User: The target is shikimate kinase from Actinomycetes: MAKNKPVVVVGLMGSGKSTAGRLISEALGVPLTDSDPYLMERHGGTAAEIAAREGARALHRYEAEHVLHELAGEPKVIAAAASTVEDPRVREALRDALVVWVDADDEVLARRMRSGDHRPGFSPAAMRARRERYFREVADLRCDVGVLTPEQVRDAVLREMGLPAADPS
The starting design is an 81-residue minibinder: PTEEQELEVERLVRAFMQILVRIREEHGAGNISLAEQFKLALAEGVFPHLTPEQLEQGVEMGRGIESLEDMVDWAVRLAEQ

The two are predicted to dock like this:
Amino acid sequence: MAKNKPVVVVGLMGSGKSTAGRLISEALGVPLTDSDPYLMERHGGTAAEIAAREGARALHRYEAEHVLHELAGEPKVIAAAASTVEDPRVREALRDALVVWVDADDEVLARRMRSGDHRPGFSPAAMRARRERYFREVADLRCDVGVLTPEQVRDAVLREMGLPAADPS
Amino acid sequence: PTEEQELEVERLVRAFMQILVRIREEHGAGNISLAEQFKLALAEGVFPHLTPEQLEQGVEMGRGIESLEDMVDWAVRLAEQ
């Protein structure tokens, strides 16, 4: 049962979803997929090249195609582009997956950018609000990375799936 | 947002990403960081609606860019300001 269910990791940029996705993939023994190879293979370019050539709406449509394509295949870990939750077809398809929201609040994002002086005026909160509603709608599990390490996110996912915690290495 | 506003955002983002692709070709994509690429593309002035303060804040927040997907999402958000 648990190993036959896809896991989809969602979250804003800088949230650590790629790291969490990798650890979950390793623990479950299933592949990890993200949009970059899909875009190159199916649409002939990087995200930047596609956006330059065809615009952001086309890019976001192809990113949604990636999630829908992988959900239709064998169970795996899907690191979903942040935009994809805005697509109602993706939200409907996510009902058949374990959706893990890696939630980085403003303090975590500010900390990850803290290598110089920070003057918040263009805040992560404004960027977050646009998509947070959809993350909240689709998520089966919310992981607050202000308090959880990537390994703890992995273990929370394993626990939600009824699987034993990963062995410490 | 109106259809006209959405089309304008798309136009601005497309223009920005065209500049970004050129910068990546000119410098070599692996020779400068994504944050520096973003900063250089911003300096081209493709978002005329942004104040100098908004541009400076965009550069600072852009230091968190880790992927080309992030790059596009940041460009959309700046275009929408």
How does it sit?

Advisor: Every structure and outcome here is a computed prediction, untested by experiment. The binder's helix 1 lays Met17 and Val21 against the target helix around Ala48. Helix 3 reaches target Met113 and Phe122. Helix 4 sets Val72 among target Ala51, Ala56 and Leu59, while its Asp73 pairs with target His60 and Arg131. Each step alters the baseline, the best design so far.

User: Does L20N leave binding unchanged?

Advisor: No, predicted binding drops sharply, so the start remains the baseline. Leu20 in helix 1 only grazes target Ala48, yet the variant cannot be placed reliably. That contact hardly explains the loss; polar asparagine may disturb the binder's own packing.

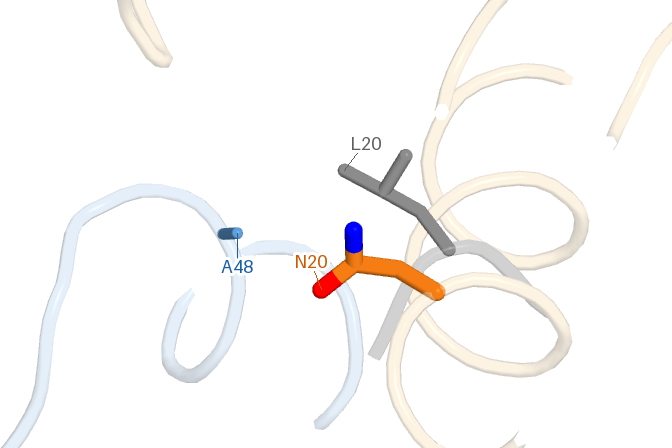
L20N overlaid on the baseline pose, with the old side chain gray, the new one orange and target Ala48 blue. Only one of the repeated predictions is pictured each time, with dashes for its possible hydrogen bonds; the description keeps to bonds found in a majority of the models.

User: Is the V72S/D73Q variant going to bind worse?

Advisor: Yes, it is predicted to be far worse and is dropped. No dependable pose emerges. Serine offers less nonpolar surface than Val72, and glutamine cannot reproduce Asp73's salt bridge to target Arg131. Either could be responsible.

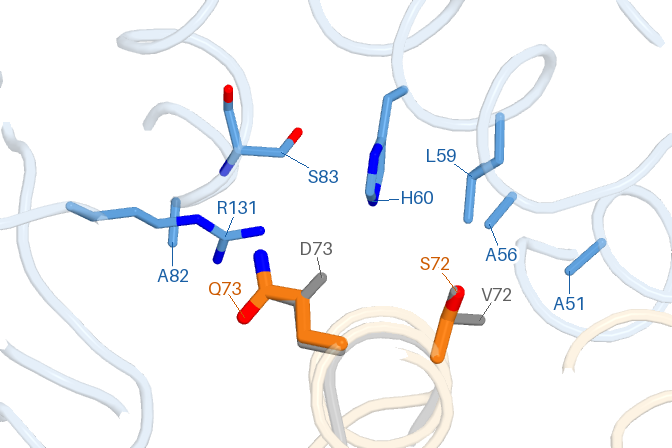
V72S/D73Q overlaid on the baseline pose, near target Ala56, Leu59, His60 and Arg131.

User: Say we put L20G/E80Q into the binder. Gain, loss, or no real change?

Advisor: A large predicted loss, so neither is kept. The binder's placement is again uncertain. Glycine removes Leu20's side chain and may loosen helix 1, while glutamine removes the charge that pairs helix 4's Glu80 with target Arg130. This step cannot separate the two.

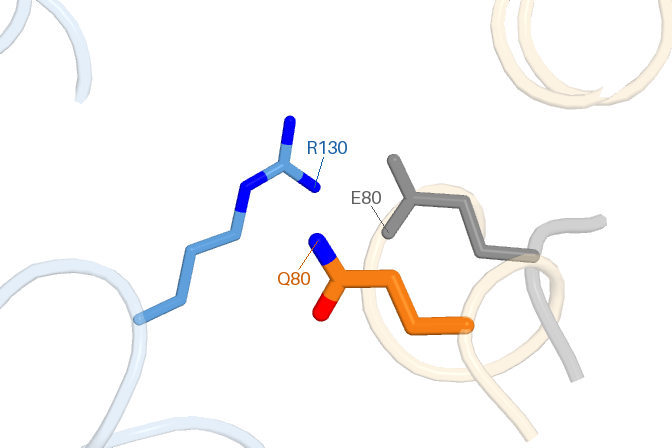
E80Q overlaid on the baseline pose, beside target Arg130.

User: Does E69S leave binding unchanged?

Advisor: No, predicted binding goes up, and Ser69 joins the baseline. Glu69 in helix 4 contacts target Ala81 and Ala82 but sits near the target's negative Glu63. Serine hydrogen-bonds to that glutamate, probably turning repulsion into attraction. Binder Gly64 and Glu66 also gain contact with target Gly14, while binder Trp74 leaves target Phe122.

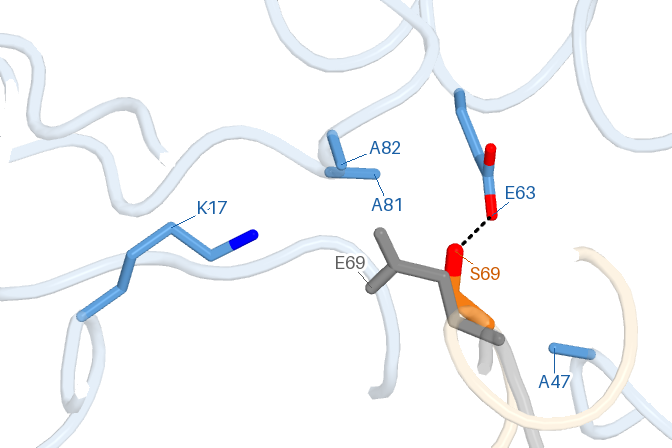
E69S with target Glu63, Ala81 and Ala82.

User: Will W74L/R77W bind worse?

Advisor: No, it is predicted to bind better, and both helix 4 substitutions carry forward. Leu74 touches target Met13 and Met127 as tryptophan does. Trp77 keeps target Met127, adds Ala126 and removes a positive charge near target Arg130. Less repulsion may help, though neither substitution is tested alone.

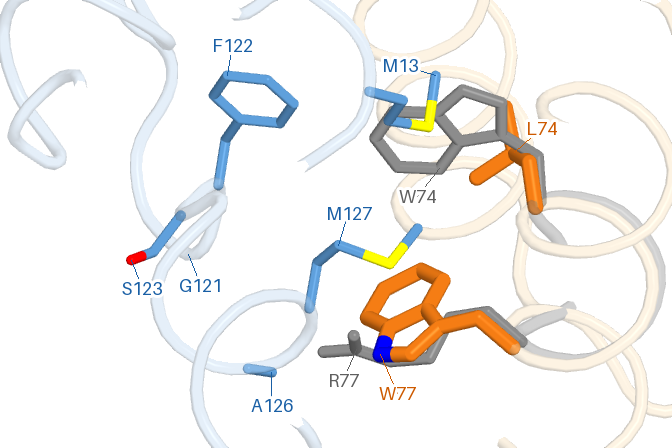
W74L/R77W with target Met13, Ala126 and Met127.

User: Say we introduce L68W. Gain, loss, or no real change?

Advisor: A large computed loss, so Leu68 stays. Leucine, early in helix 4, rests on target Thr46 and Ala48. Tryptophan shifts to Ala47 and Ala48, and binder Glu66 loses its hydrogen bond to the backbone of target Gly16. The ring seems too bulky here.

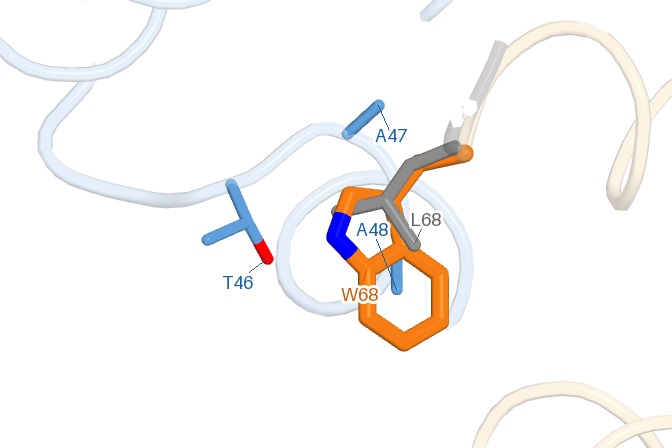
L68W with target Thr46, Ala47 and Ala48.

User: Does E53I/Q57M leave binding unchanged?

Advisor: Yes, predicted binding is about the same, and the baseline holds. In helix 3, position 53 trades a glancing contact with target Pro120 for one with Asp117. Met57 keeps glutamine's contact with target Phe122 and adds Met113, without evident benefit.

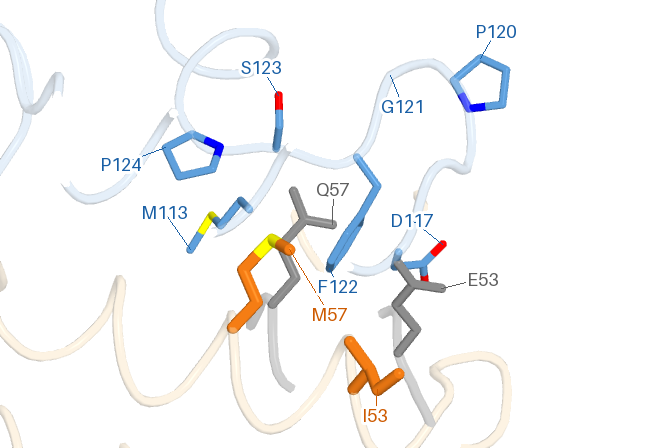
E53I/Q57M with target Met113, Asp117, Pro120 and Phe122.

User: Is E6G/Q57E going to bind worse?

Advisor: No, about equally in the prediction, and neither is adopted. Glycine in helix 1 gives up Glu6's salt bridge to target Arg57, suggesting that pairing is dispensable. Binder Glu57 still leans on target Phe122.

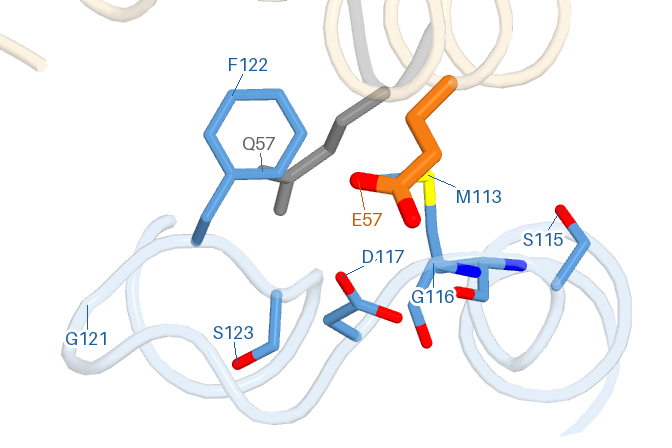
Q57E with target Met113, Asp117 and Phe122.

User: Suppose we make E53H/E80Q. Gain, loss, or no real change?

Advisor: No real change is expected, so the baseline stands. Neither new side chain touches the target steadily, and the salt bridge to target Arg130 disappears at little apparent cost. That points to L20G as the likelier problem in the earlier pair.

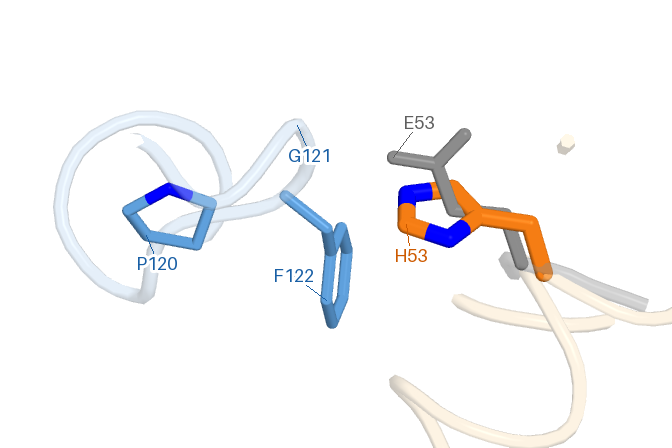
E53H with target Pro120, Gly121 and Phe122.

User: Does V72F leave binding unchanged?

Advisor: No, modelled binding goes down, and Val72 stays. Phenylalanine keeps target Ala56 and Leu59, loses Ala51 and reaches His60 and Glu63. Helix 1's contacts rearrange, and binder Glu66 stops resting against target Gly14, suggesting that the ring nudges the binder aside.

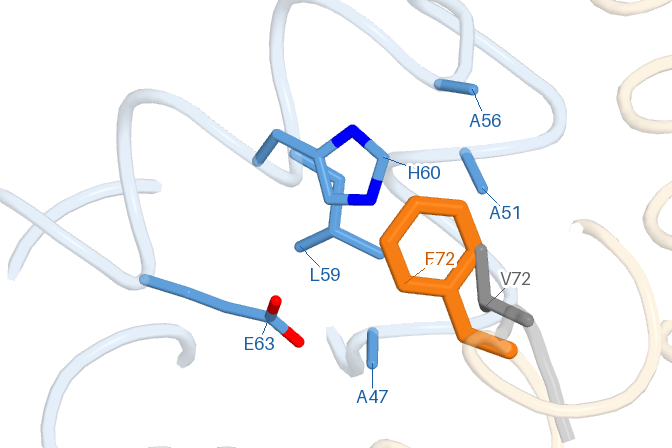
V72F with target Ala51, Ala56, Leu59, His60 and Glu63.

User: Will E60W/L68F bind worse?

Advisor: Yes, far worse by prediction, so both are discarded. Glu60 in helix 3 touches target Phe122, whereas tryptophan finds no lasting partner. Phe68 keeps target Thr46 and Ala48 and adds Ala47. Crowding would fit the L68W result, though Trp60 may contribute.

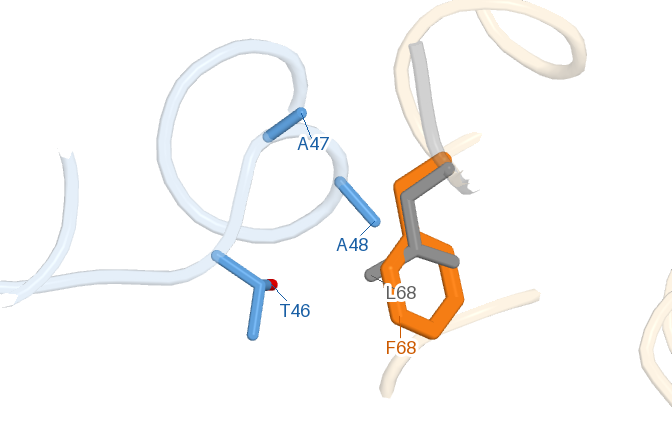
L68F with target Thr46, Ala47 and Ala48.

User: Say we build in R14I/E53F. Gain, loss, or no real change?

Advisor: No real change in computed binding, and neither is retained. Ile14 in helix 1 still meets target Gly55 but lacks arginine's hydrogen bond to the backbone of target Arg53. Binder Phe53 settles against target Asp117 and Arg119, while binder Glu10 loses packing with target Ala56. These effects may be small or may cancel.

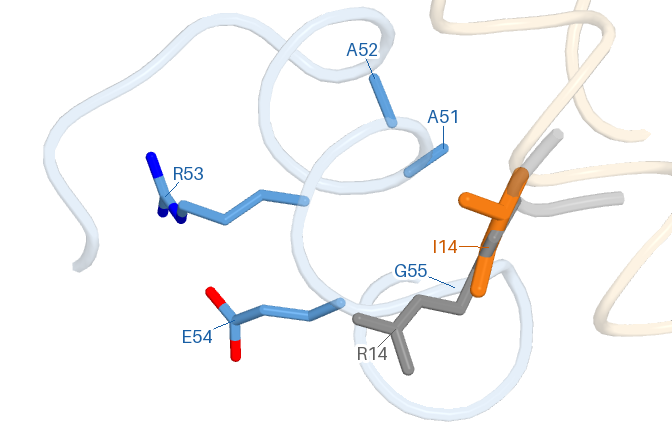
R14I with target Arg53, Glu54 and Gly55.

User: Does L20V/G64L leave binding unchanged?

Advisor: No, predicted binding rises, and both enter the baseline. Leu64 in helix 3 keeps glycine's backbone hydrogen bond to target Gly14 and adds packing against target Met13, Gly14, Leu109, Arg112 and Met113. Val20 has no steady target contact but remains hydrophobic. Covering that largely nonpolar patch plausibly explains the gain, although G64L is not isolated.

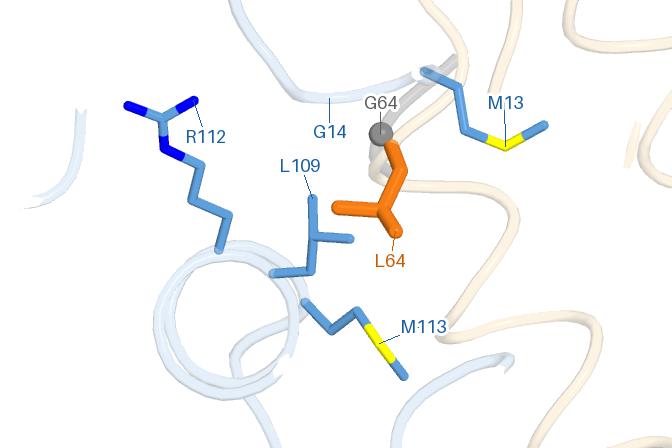
G64L with target Met13, Gly14, Leu109, Arg112 and Met113.

User: Is R14D/V21R going to bind worse?

Advisor: Yes, much worse in the prediction, so the baseline holds. Val21 sits against target Ala48 and Glu49, whereas arginine merely brushes Glu49. Asp14 only skims target Ala51, Ala52 and Gly55, and binder Glu10 loses its hold on target Gly55 and Ala56. Helix 1 appears to loosen, through either substitution or both.

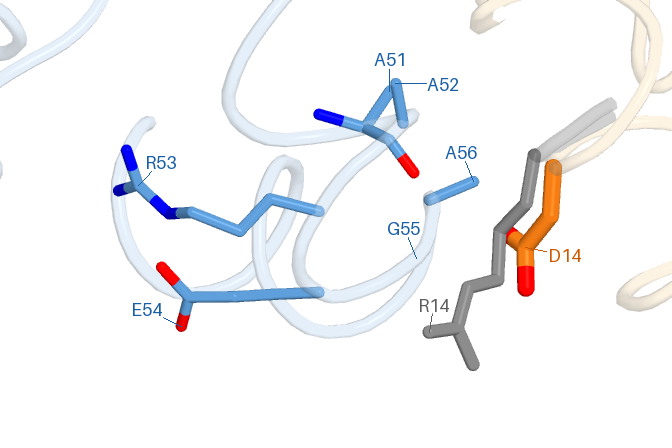
R14D with target Ala51, Ala52, Gly55 and Ala56.

User: Say we try E10D/D73W. Gain, loss, or no real change?

Advisor: A large predicted loss, and neither is kept. In helix 1, the shorter Asp10 keeps its hydrogen bond to the backbone of target Ala56 but loses the one to Arg57. Trp73 lies against target Met13, Met127 and Arg131, giving up the hydrogen bond to His60 and the salt bridge to Arg131. Packing seems a poor replacement for those polar links, though the blame may be shared.

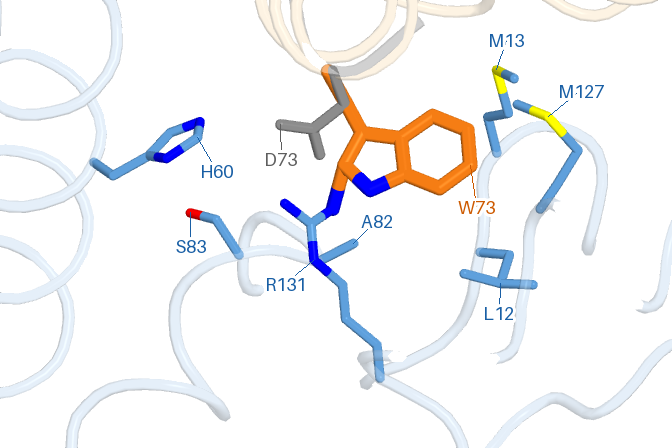
D73W with target Met13, His60, Met127 and Arg131.

User: Which design comes out best?

Advisor: The one carrying L20V/G64L/E69S/W74L/R77W, with a confidently modelled interface and far better predicted binding than the start: PTEEQELEVERLVRAFMQIVVRIREEHGAGNISLAEQFKLALAEGVFPHLTPEQLEQGVEMGRLIESLSDMVDLAVWLAEQ

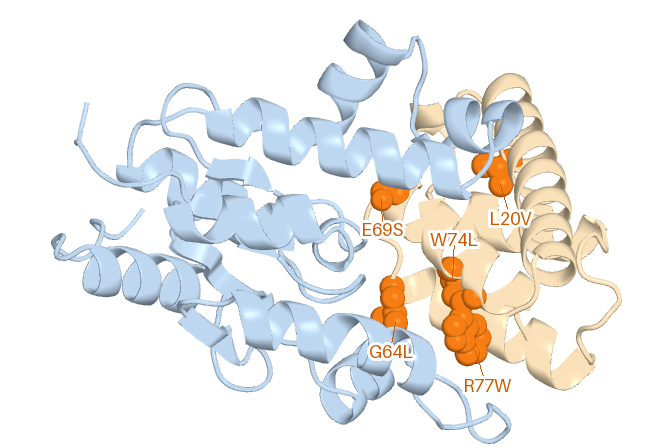
The final complex, with the target pale blue, the binder pale orange and side chains that differ from the start as orange spheres.

User: What does this target want from a binder?

Advisor: The predictions favor modestly sized hydrophobic side chains against the target's Thr46 to Leu59 stretch: binder Met17, Val21, Leu68 and Val72. They also favor binder Leu64, Leu74 and Trp77 over the nonpolar surface around target Met13, Met113 and Met127, though that evidence comes from paired substitutions.

The favored polar contacts are binder Ser69 with target Glu63, binder Asp73 with target His60 and Arg131, and binder Glu10 with the target backbone at Ala56 and Arg57. Binder positions 6, 53, 57 and 80 look tolerant.

In the binder, the predictions argue against aromatic rings at 68 or 72, glutamate at 69, a polar or missing side chain at 20 and, less certainly, a charge at 21 or losing the aspartate at 73.